Student: A tryptophan sits on a helix in the middle of the site on our target, a DUF2493 domain-containing protein from Hyphomicrobiales. Facing it is a 66-residue minibinder with two helices.

The target sequence is: MTRLAVIGSRTFRDFPMLCRIIPAYKPSLIISGGCPLGADTFAEWWAELNGVDPLIYLPDGKPGGYHRRDRQIAEACDRLLAFWDGRSPGTRYTVNYARLIEKPVHVVRFKR

The starting binder is: MKKIKGPETDEQALEMWKEFEKIFDNLLKMFKKMEKDPKVSQKEILEAEAKERKKIMKSFRKLVNQ

Backbone model:
């Protein structure tokens, strides 16, 4: 049972792929950033469909709030799963931070 | 884990999510435009995100509970 962070580029659109990957983690908690599109939304949808509790970290509106929110996500998880288009800086930031604090990271690269 | 309700095939899943794909594309365009506009504050962006998050979750729940 894993506290799984799910993040990704706002360009991510493949909900079926996310649904195929997440079950192997057997997550007890899905942690995401509350973005109204992309991987954040899909993670929240998956959690609801599967009866897994979500934990949503929202930016607080202060300077640096997006990066601070991203650090909270990485700190709260046991493992981090990222769907990354290879370009989005927010996903890169969170992946790099999670690795810095020694959380296992799996990056699924996609083209869009 | 509870059984997933919704589409049972890749074809059904793909058709179901095509409409949301267009919504997501439009939302991304809107947010990128707001983020580039110096007249739009960070607070306004966060308020728009909260509003759109509520709408997208409501639409999802309607879809899967039918």
């Amino acid at each position: 049972m894993t506290r799984l962070a799910v993040i990704g580029s706002r360009t991510f659109r493949d909900f079926p792929m996310l649904c195929r990957i997440i079950p192997a983690y057997k997550p007890s908690l899905i942690i995401s950033g509350g973005c109204p599109l992309g991987a954040d939304t899909f993670a929240e949808w998956w959690a609801e469909l599967n009866g897994v509790d979500p934990l949503i970290y929202l930016p607080d509106g202060k300077p640096g709030g997006y990066h601070r929110r991203d650090r909270q996500i990485a700190e709260a998880c046991d493992r981090l799963l990222a769907f990354w288009d290879g370009r989005s800086p927010g996903t890169r930031y969170t992946v790099n931070y999670a690795r810095l604090i020694e959380k296992p990271v799996h990056v699924v690269r996609f083209k869009r | 884990m509870k059984k997933i309700k919704g589409p049972e095939t890749d074809e059904q899943a793909l058709e179901m999510w095509k409409e949301f794909e267009k919504i997501f594309d439009n939302l991304l365009k809107m947010f990128k435009k707001m983020e580039k506009d110096p007249k739009v504050s960070q607070k306004e962006i966060l308020e728009a995100e909260a509003k759109e998050r509520k709408k997208i979750m409501k639409s999802f729940r309607k879809l899967v509970n039918q």

How are changes to the binder judged?

Tutor: All structures and binding outcomes here are computed rather than measured. Each mutant is compared with the reference, the best design so far.

Student: Suppose Phe60→Val is present. Is the binder predicted to be poorer?

Tutor: Yes, far poorer. On the binder's second helix, Phe60 lies against the target's Trp45 and Leu49. Valine reaches only Trp45, so it is probably too small to cover this hydrophobic patch.

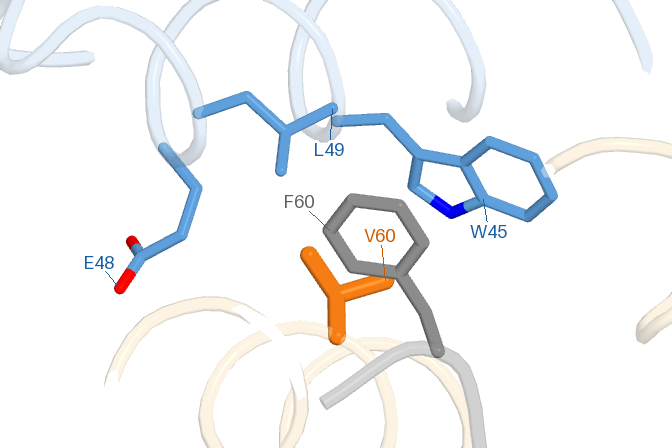
Phe60→Val beside target Trp45, Glu48 and Leu49, with the old side chain gray, the new one orange and target residues blue. Throughout, dashed lines are the polar contacts of just the one model drawn; the text goes by what most predictions agree on, which may be fewer bonds.

Student: Tag the prediction for Leu28→Asp/Leu46→Ile/Met57→Leu: better, worse or tie.

Tutor: Tie, so the reference stays. On the first helix, Asp28 trades packing against target Arg10 for a salt bridge and still touches Leu37. On the second, Ile46 keeps target Pro59 and Tyr66, while Leu57 loses target Glu44 and Trp45. Gains and losses may cancel.

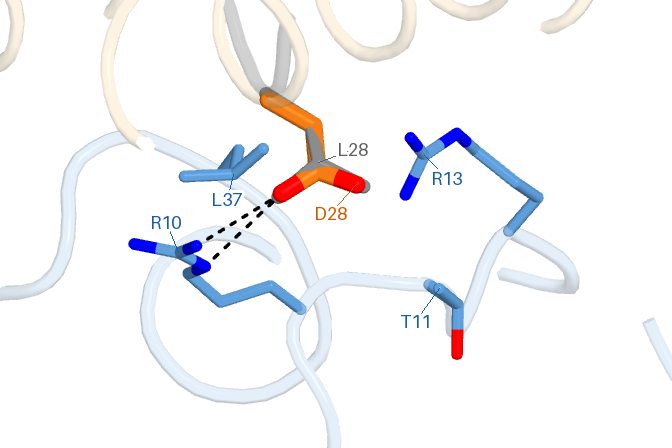
Leu28→Asp beside target Arg10, Arg13 and Leu37.

Student: Does Lys5→Met/Glu49→Arg/Phe60→Leu improve predicted binding?

Tutor: No, it makes it far worse. Loop position 5 only grazes the target either way. Arg49 swaps a hydrogen bond to target Tyr66 for a salt bridge to Glu44, and Leu60 adds target Phe15. Binder Phe24 loses target Trp45, which may matter, but no single change can be blamed.

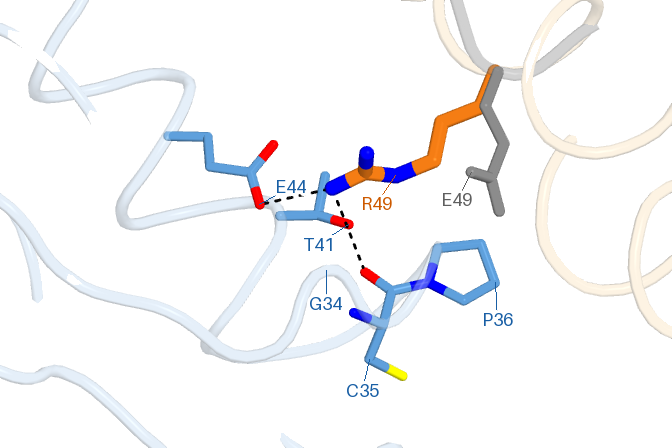
Glu49→Arg near target Pro36 and Glu44, with the old binder laid onto the new pose.

Student: With Phe31→Asp, should we expect a poorer binder?

Tutor: Yes, a far poorer one. Phe31, on the first helix, covers Pro36 and Leu37 in a target loop. Aspartate leaves both for a salt bridge with target Arg10, apparently a poor substitute for that nonpolar contact.

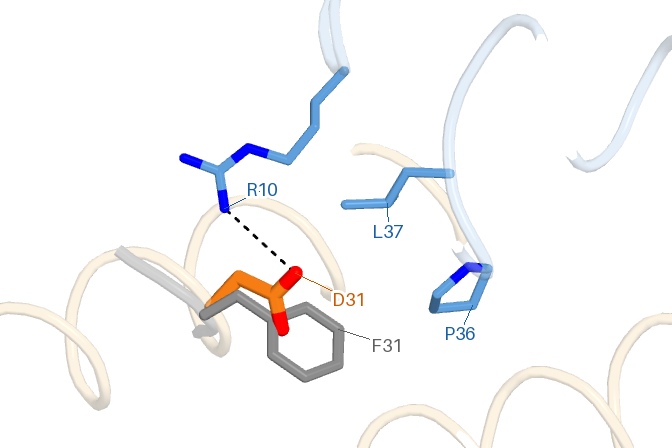
Phe31→Asp beside target Arg10, Pro36 and Leu37.

Student: Is Met1→Ser/Glu49→Gln/Phe60→Trp predicted to be better, worse or tied?

Tutor: Better, and it becomes the reference. Trp60 holds target Trp45 and Leu49 and extends to Phe15. Gln49 stays against target Pro36, without glutamate's charge or its hydrogen bond to Tyr66. Position 1 makes no lasting contact. This mutant alone cannot apportion the credit.

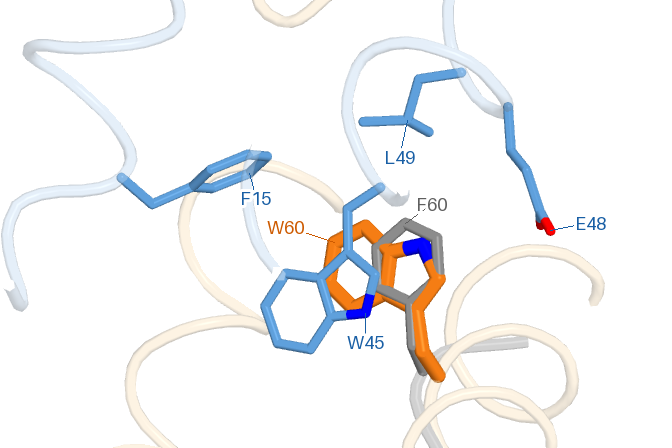
Phe60→Trp beside target Phe15, Trp45 and Leu49.

Student: Does Leu14→Trp/Ile45→Val/Trp60→Tyr improve modelled binding?

Tutor: No, it is far worse, and the binder shifts. Trp14 loses leucine's contact with target Pro16, Val45 moves from the edge of target Tyr66 to Leu58, and Tyr60 keeps target Leu49 but loses Phe15 and Trp45. A hydroxyl may suit that patch badly, though any of these changes could drive the shift.

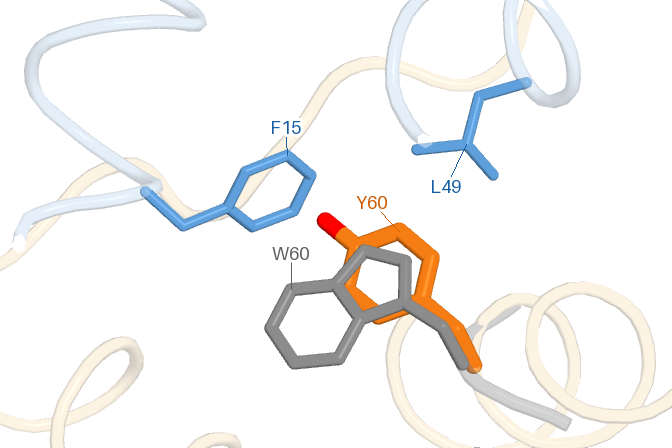
Trp60→Tyr near target Phe15 and Leu49, with the old binder laid onto the new pose.

Student: Suppose Gln49→Glu comes alone. Is the expected binding poorer?

Tutor: Yes, far poorer. Glutamate leaves target Pro36 and only brushes Thr41, while binder Leu14, Glu21 and Phe24 lose contacts too. A charge here seems unwelcome, at least alongside Trp60, which suggests that Gln49 contributes to the earlier gain.

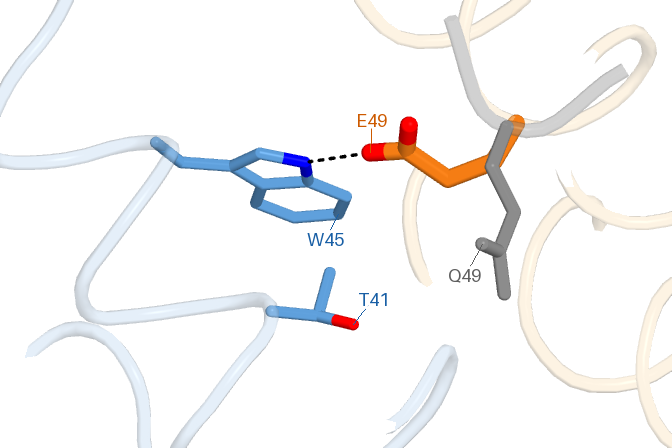
Gln49→Glu near target Thr41 and Trp45, with the old binder laid onto the new pose.

Student: Better, worse or tie for Lys5→Tyr/Ile45→Phe/Ile56→Tyr?

Tutor: Far worse, by prediction. Tyr5 and Phe45 replace glancing contacts with packing against target Asn50 and Leu58 respectively, and Tyr56 keeps target Trp45. But the binder moves, and its Trp17 loses target Phe15 and Pro16. The added bulk may not fit the earlier arrangement.

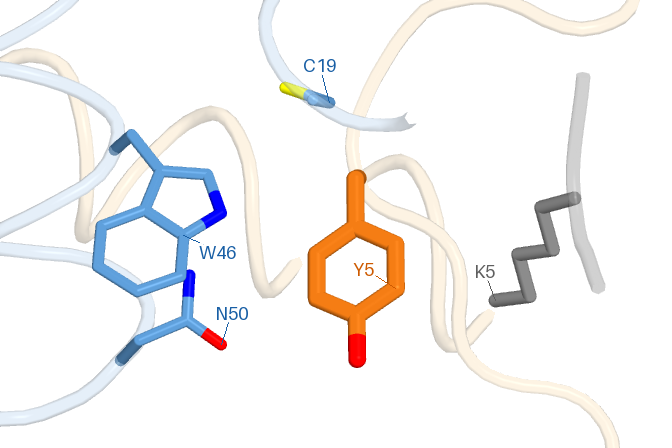
Lys5→Tyr near target Cys19, Trp46 and Asn50, with the old binder laid onto the new pose.

Student: Does Pro7→His/Phe31→Ala/Trp60→Phe help predicted binding?

Tutor: No, it makes it worse. His7 loses proline's faint contacts, Ala31 cannot reach target Pro36 and Leu37, and Phe60 exchanges target Phe15 for Glu48. Given the aspartate result, the missing ring at 31 is a plausible cause.

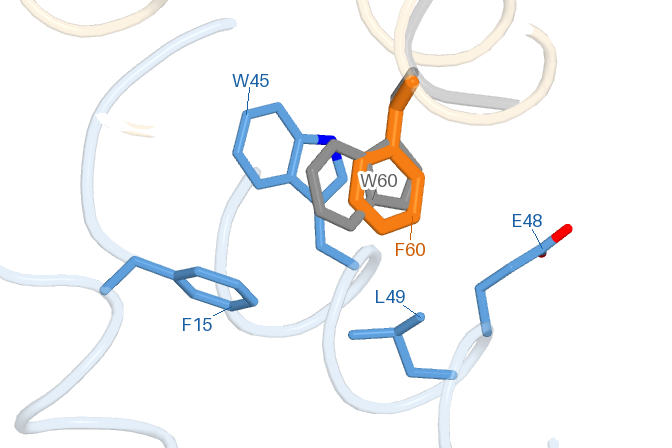
Trp60→Phe beside target Phe15, Trp45, Glu48 and Leu49.

Student: Suppose we have Met16→Ile/Leu46→Val/Trp60→Phe. Is that a poorer binder?

Tutor: No, it is predicted to be better, and becomes the reference. Binder Met16 has no stable contact, whereas Ile16 meets target Phe15 and Trp45, perhaps covering for Phe60, which no longer reaches Phe15. Val46 keeps target Pro59 and adds Gly61 and Tyr66. Binder Trp17 also moves from target Phe15 and Pro16 to Phe42. The gain belongs to the changes as a set.

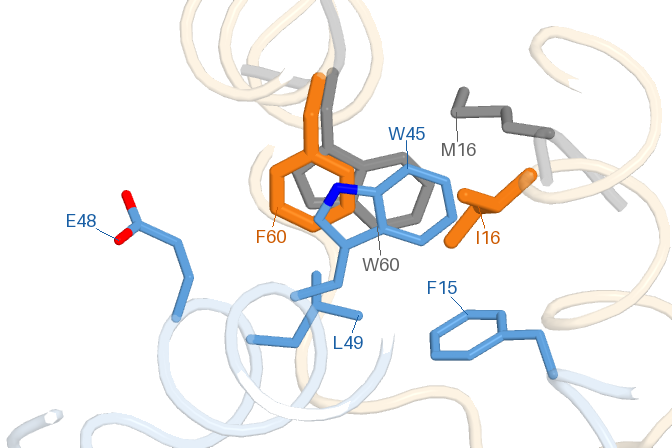
Trp60→Phe/Met16→Ile beside target Phe15, Trp45 and Leu49.

Student: Tag Pro7→Asp/Phe20→Tyr/Ile56→Val as better, worse or tie.

Tutor: A predicted tie. Asp7 gives up target Cys19 and Leu49, and Val56 gives up target Pro36. Both Tyr20 and Val56 still lean on target Trp45, however, and binder Leu27 and Arg53 pick up Pro36, which may compensate.

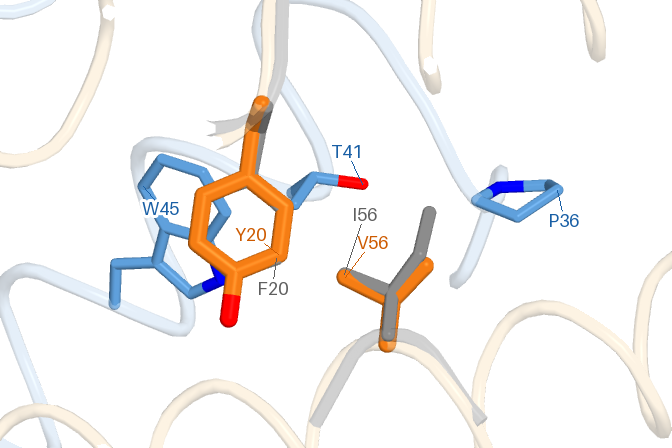
Ile56→Val/Phe20→Tyr beside target Pro36, Thr41 and Trp45.

Student: Does Leu28→Lys improve computed binding?

Tutor: No, it makes it worse. Leucine rests against target Arg10 and Leu37, while lysine merely skims Leu37. Since aspartate here is part of a tied mutant, the trouble may be positive charge near Arg10 as well as lost packing.

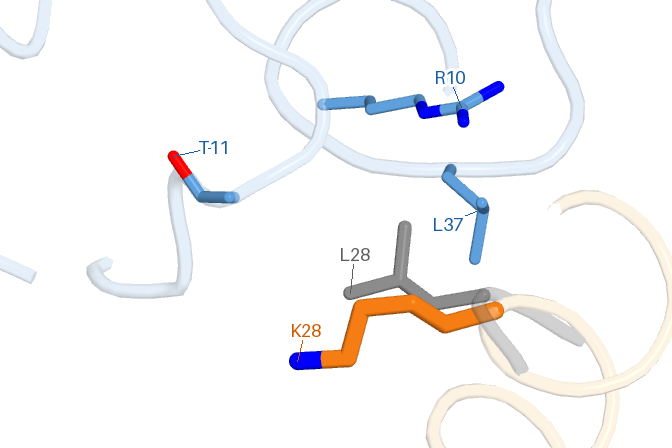
Leu28→Lys beside target Arg10, Thr11 and Leu37.

Student: Would Trp17→Glu/Leu27→Tyr/Arg61→His make a poorer binder?

Tutor: Yes, it is predicted to be far poorer. In the reference, Trp17 touches target Arg13 and Phe42, Leu27 touches target Leu37, and Arg61 forms a salt bridge with target Glu48. The mutant cannot be placed reliably, so there are no new contacts to explain the result.

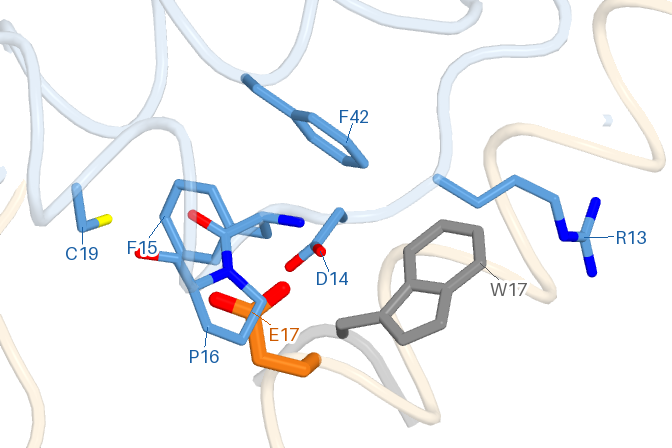
Trp17→Glu near target Arg13, Phe15 and Phe42, with the mutant laid onto the earlier design's pose.

Student: Which tag fits Phe20→Trp/Leu27→Tyr/Phe31→Asn: better, worse or tie?

Tutor: Worse, as modelled. Trp20 keeps target Trp45, and Tyr27 adds target Pro36 to Leu37. Asn31 leaves Pro36 to hydrogen-bond with target Arg10. Again a polar contact seems not to replace the ring, though that change is not isolated here.

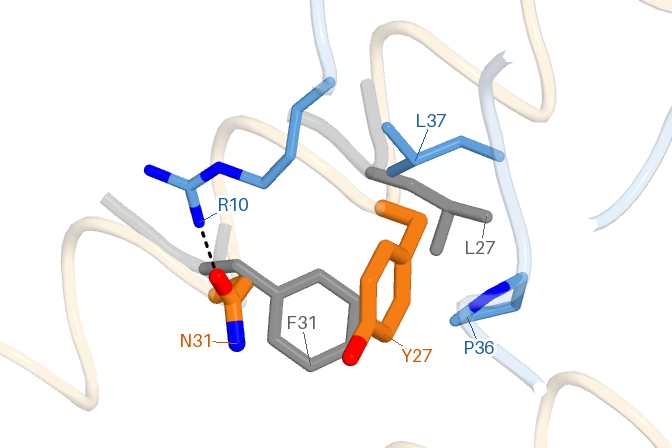
Leu27→Tyr/Phe31→Asn beside target Arg10, Pro36 and Leu37.

Student: Does Glu8→Pro improve predicted binding?

Tutor: Yes, and this becomes the reference. Glu8, in the loop before the binder's first helix, has no steady partner. Proline settles against target Cys19 and Leu49. Its nonpolar ring probably suits them, and it may also stiffen the loop.

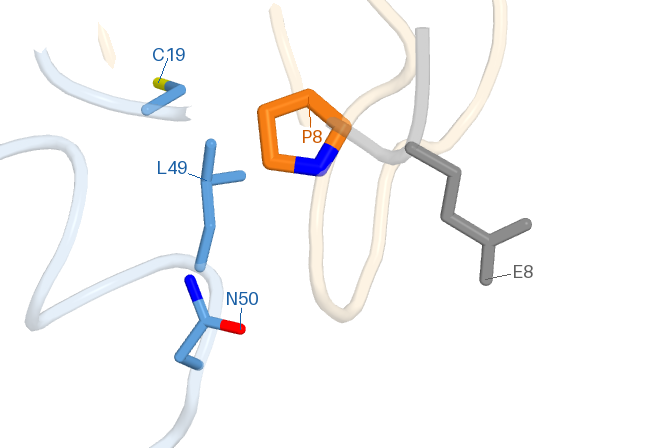
Glu8→Pro beside target Cys19, Leu49 and Asn50.

Student: Suppose Asp25→Trp is present. Is predicted binding poorer?

Tutor: No, about as good as before. Asp25, on the first helix, forms a salt bridge with target Arg13, whereas tryptophan finds no lasting contact. Binder Glu21 loses its bridge to Arg13 too, so these pairings seem to add little.

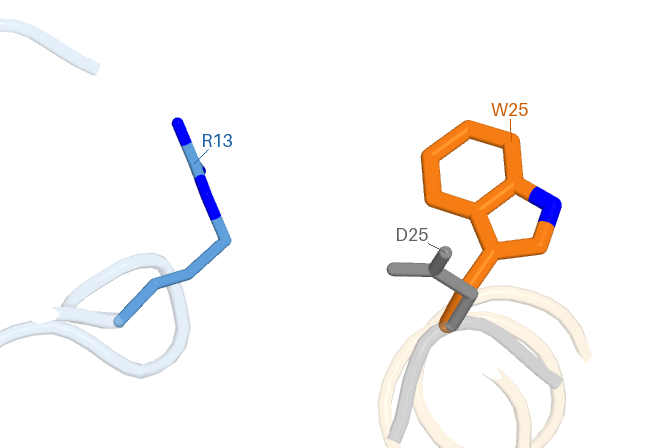
Asp25→Trp beside target Arg13.

Student: And Glu21→Met/Lys43→Thr/Gln49→Asn: better, worse or tie?

Tutor: Worse, by prediction. Met21 loses the bridge to target Arg13, position 43 still just grazes target Gly61, and Asn49 keeps target Pro36 without the hydrogen bond to Tyr66. Since the previous mutant tolerates losing that bridge, the contacts leave the cause unclear.

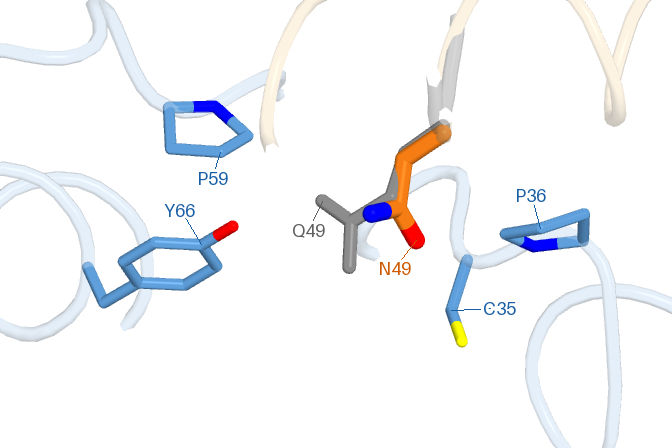
Gln49→Asn beside target Pro36, Pro59 and Tyr66.

Student: Does Gln49→Val improve expected binding?

Tutor: No, it is roughly neutral, so glutamine stays. Valine keeps target Pro36 and cannot hydrogen-bond to Tyr66. That bond therefore looks dispensable, at least when a nonpolar side chain takes over.

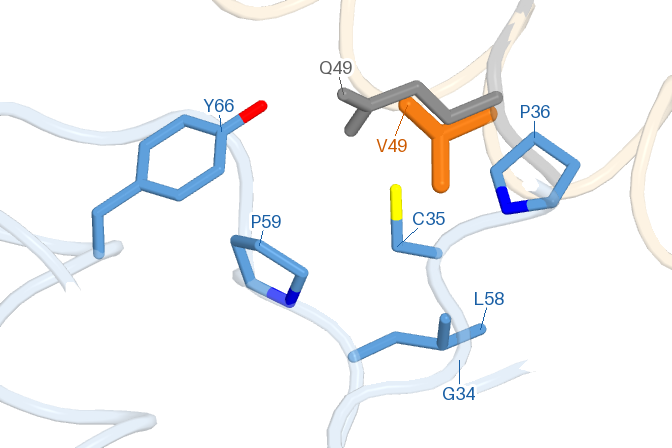
Gln49→Val beside target Pro36, Pro59 and Tyr66.

Student: Which design is best overall?

Tutor: The one carrying Met1→Ser/Glu8→Pro/Met16→Ile/Leu46→Val/Glu49→Gln, with position 60 back at phenylalanine. It is predicted to bind far better than the start, with a confidently modelled interface.

Its sequence is: SKKIKGPPTDEQALEIWKEFEKIFDNLLKMFKKMEKDPKVSQKEIVEAQAKERKKIMKSFRKLVNQ

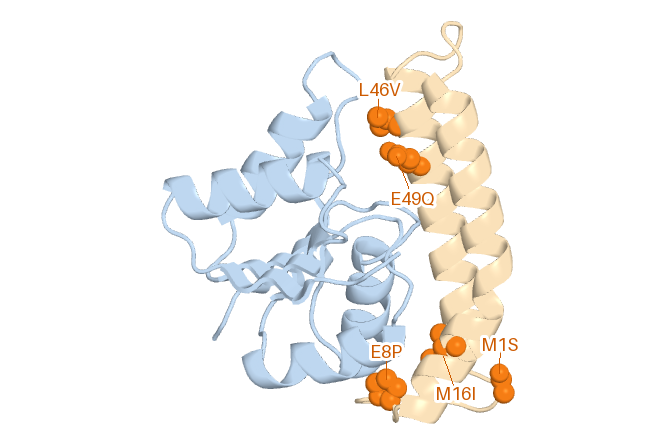
The final complex, with the target pale blue, the binder pale orange and side chains that differ from the start as orange spheres.

Student: What does this target want from a binder?

Tutor: The predictions favor hydrophobic cover around the target's Trp45, supplied by binder Ile16, Phe20, Phe24, Ile56, Met57 and Phe60. At 60, the better designs have phenylalanine or tryptophan. Valine fares badly, as do the combined mutants containing leucine or tyrosine. Proline at binder position 8 extends the cover to target Cys19 and Leu49.

Along the target's loop at Pro36 and Leu37, they favor Phe31, Leu28 and an uncharged glutamine or valine at binder position 49, with Val46 meeting target Pro59 and Tyr66 nearby. Binder Glu35, Arg53 and Arg61 pair with target Arg10, Glu44 and Glu48 respectively, though none is tested alone, and the bridges to target Arg13 appear optional.

They argue against small or polar residues at binder position 31, lysine at 28 and glutamate at 49. Combinations that shift the binder across the site also fare badly, even when they create new contacts.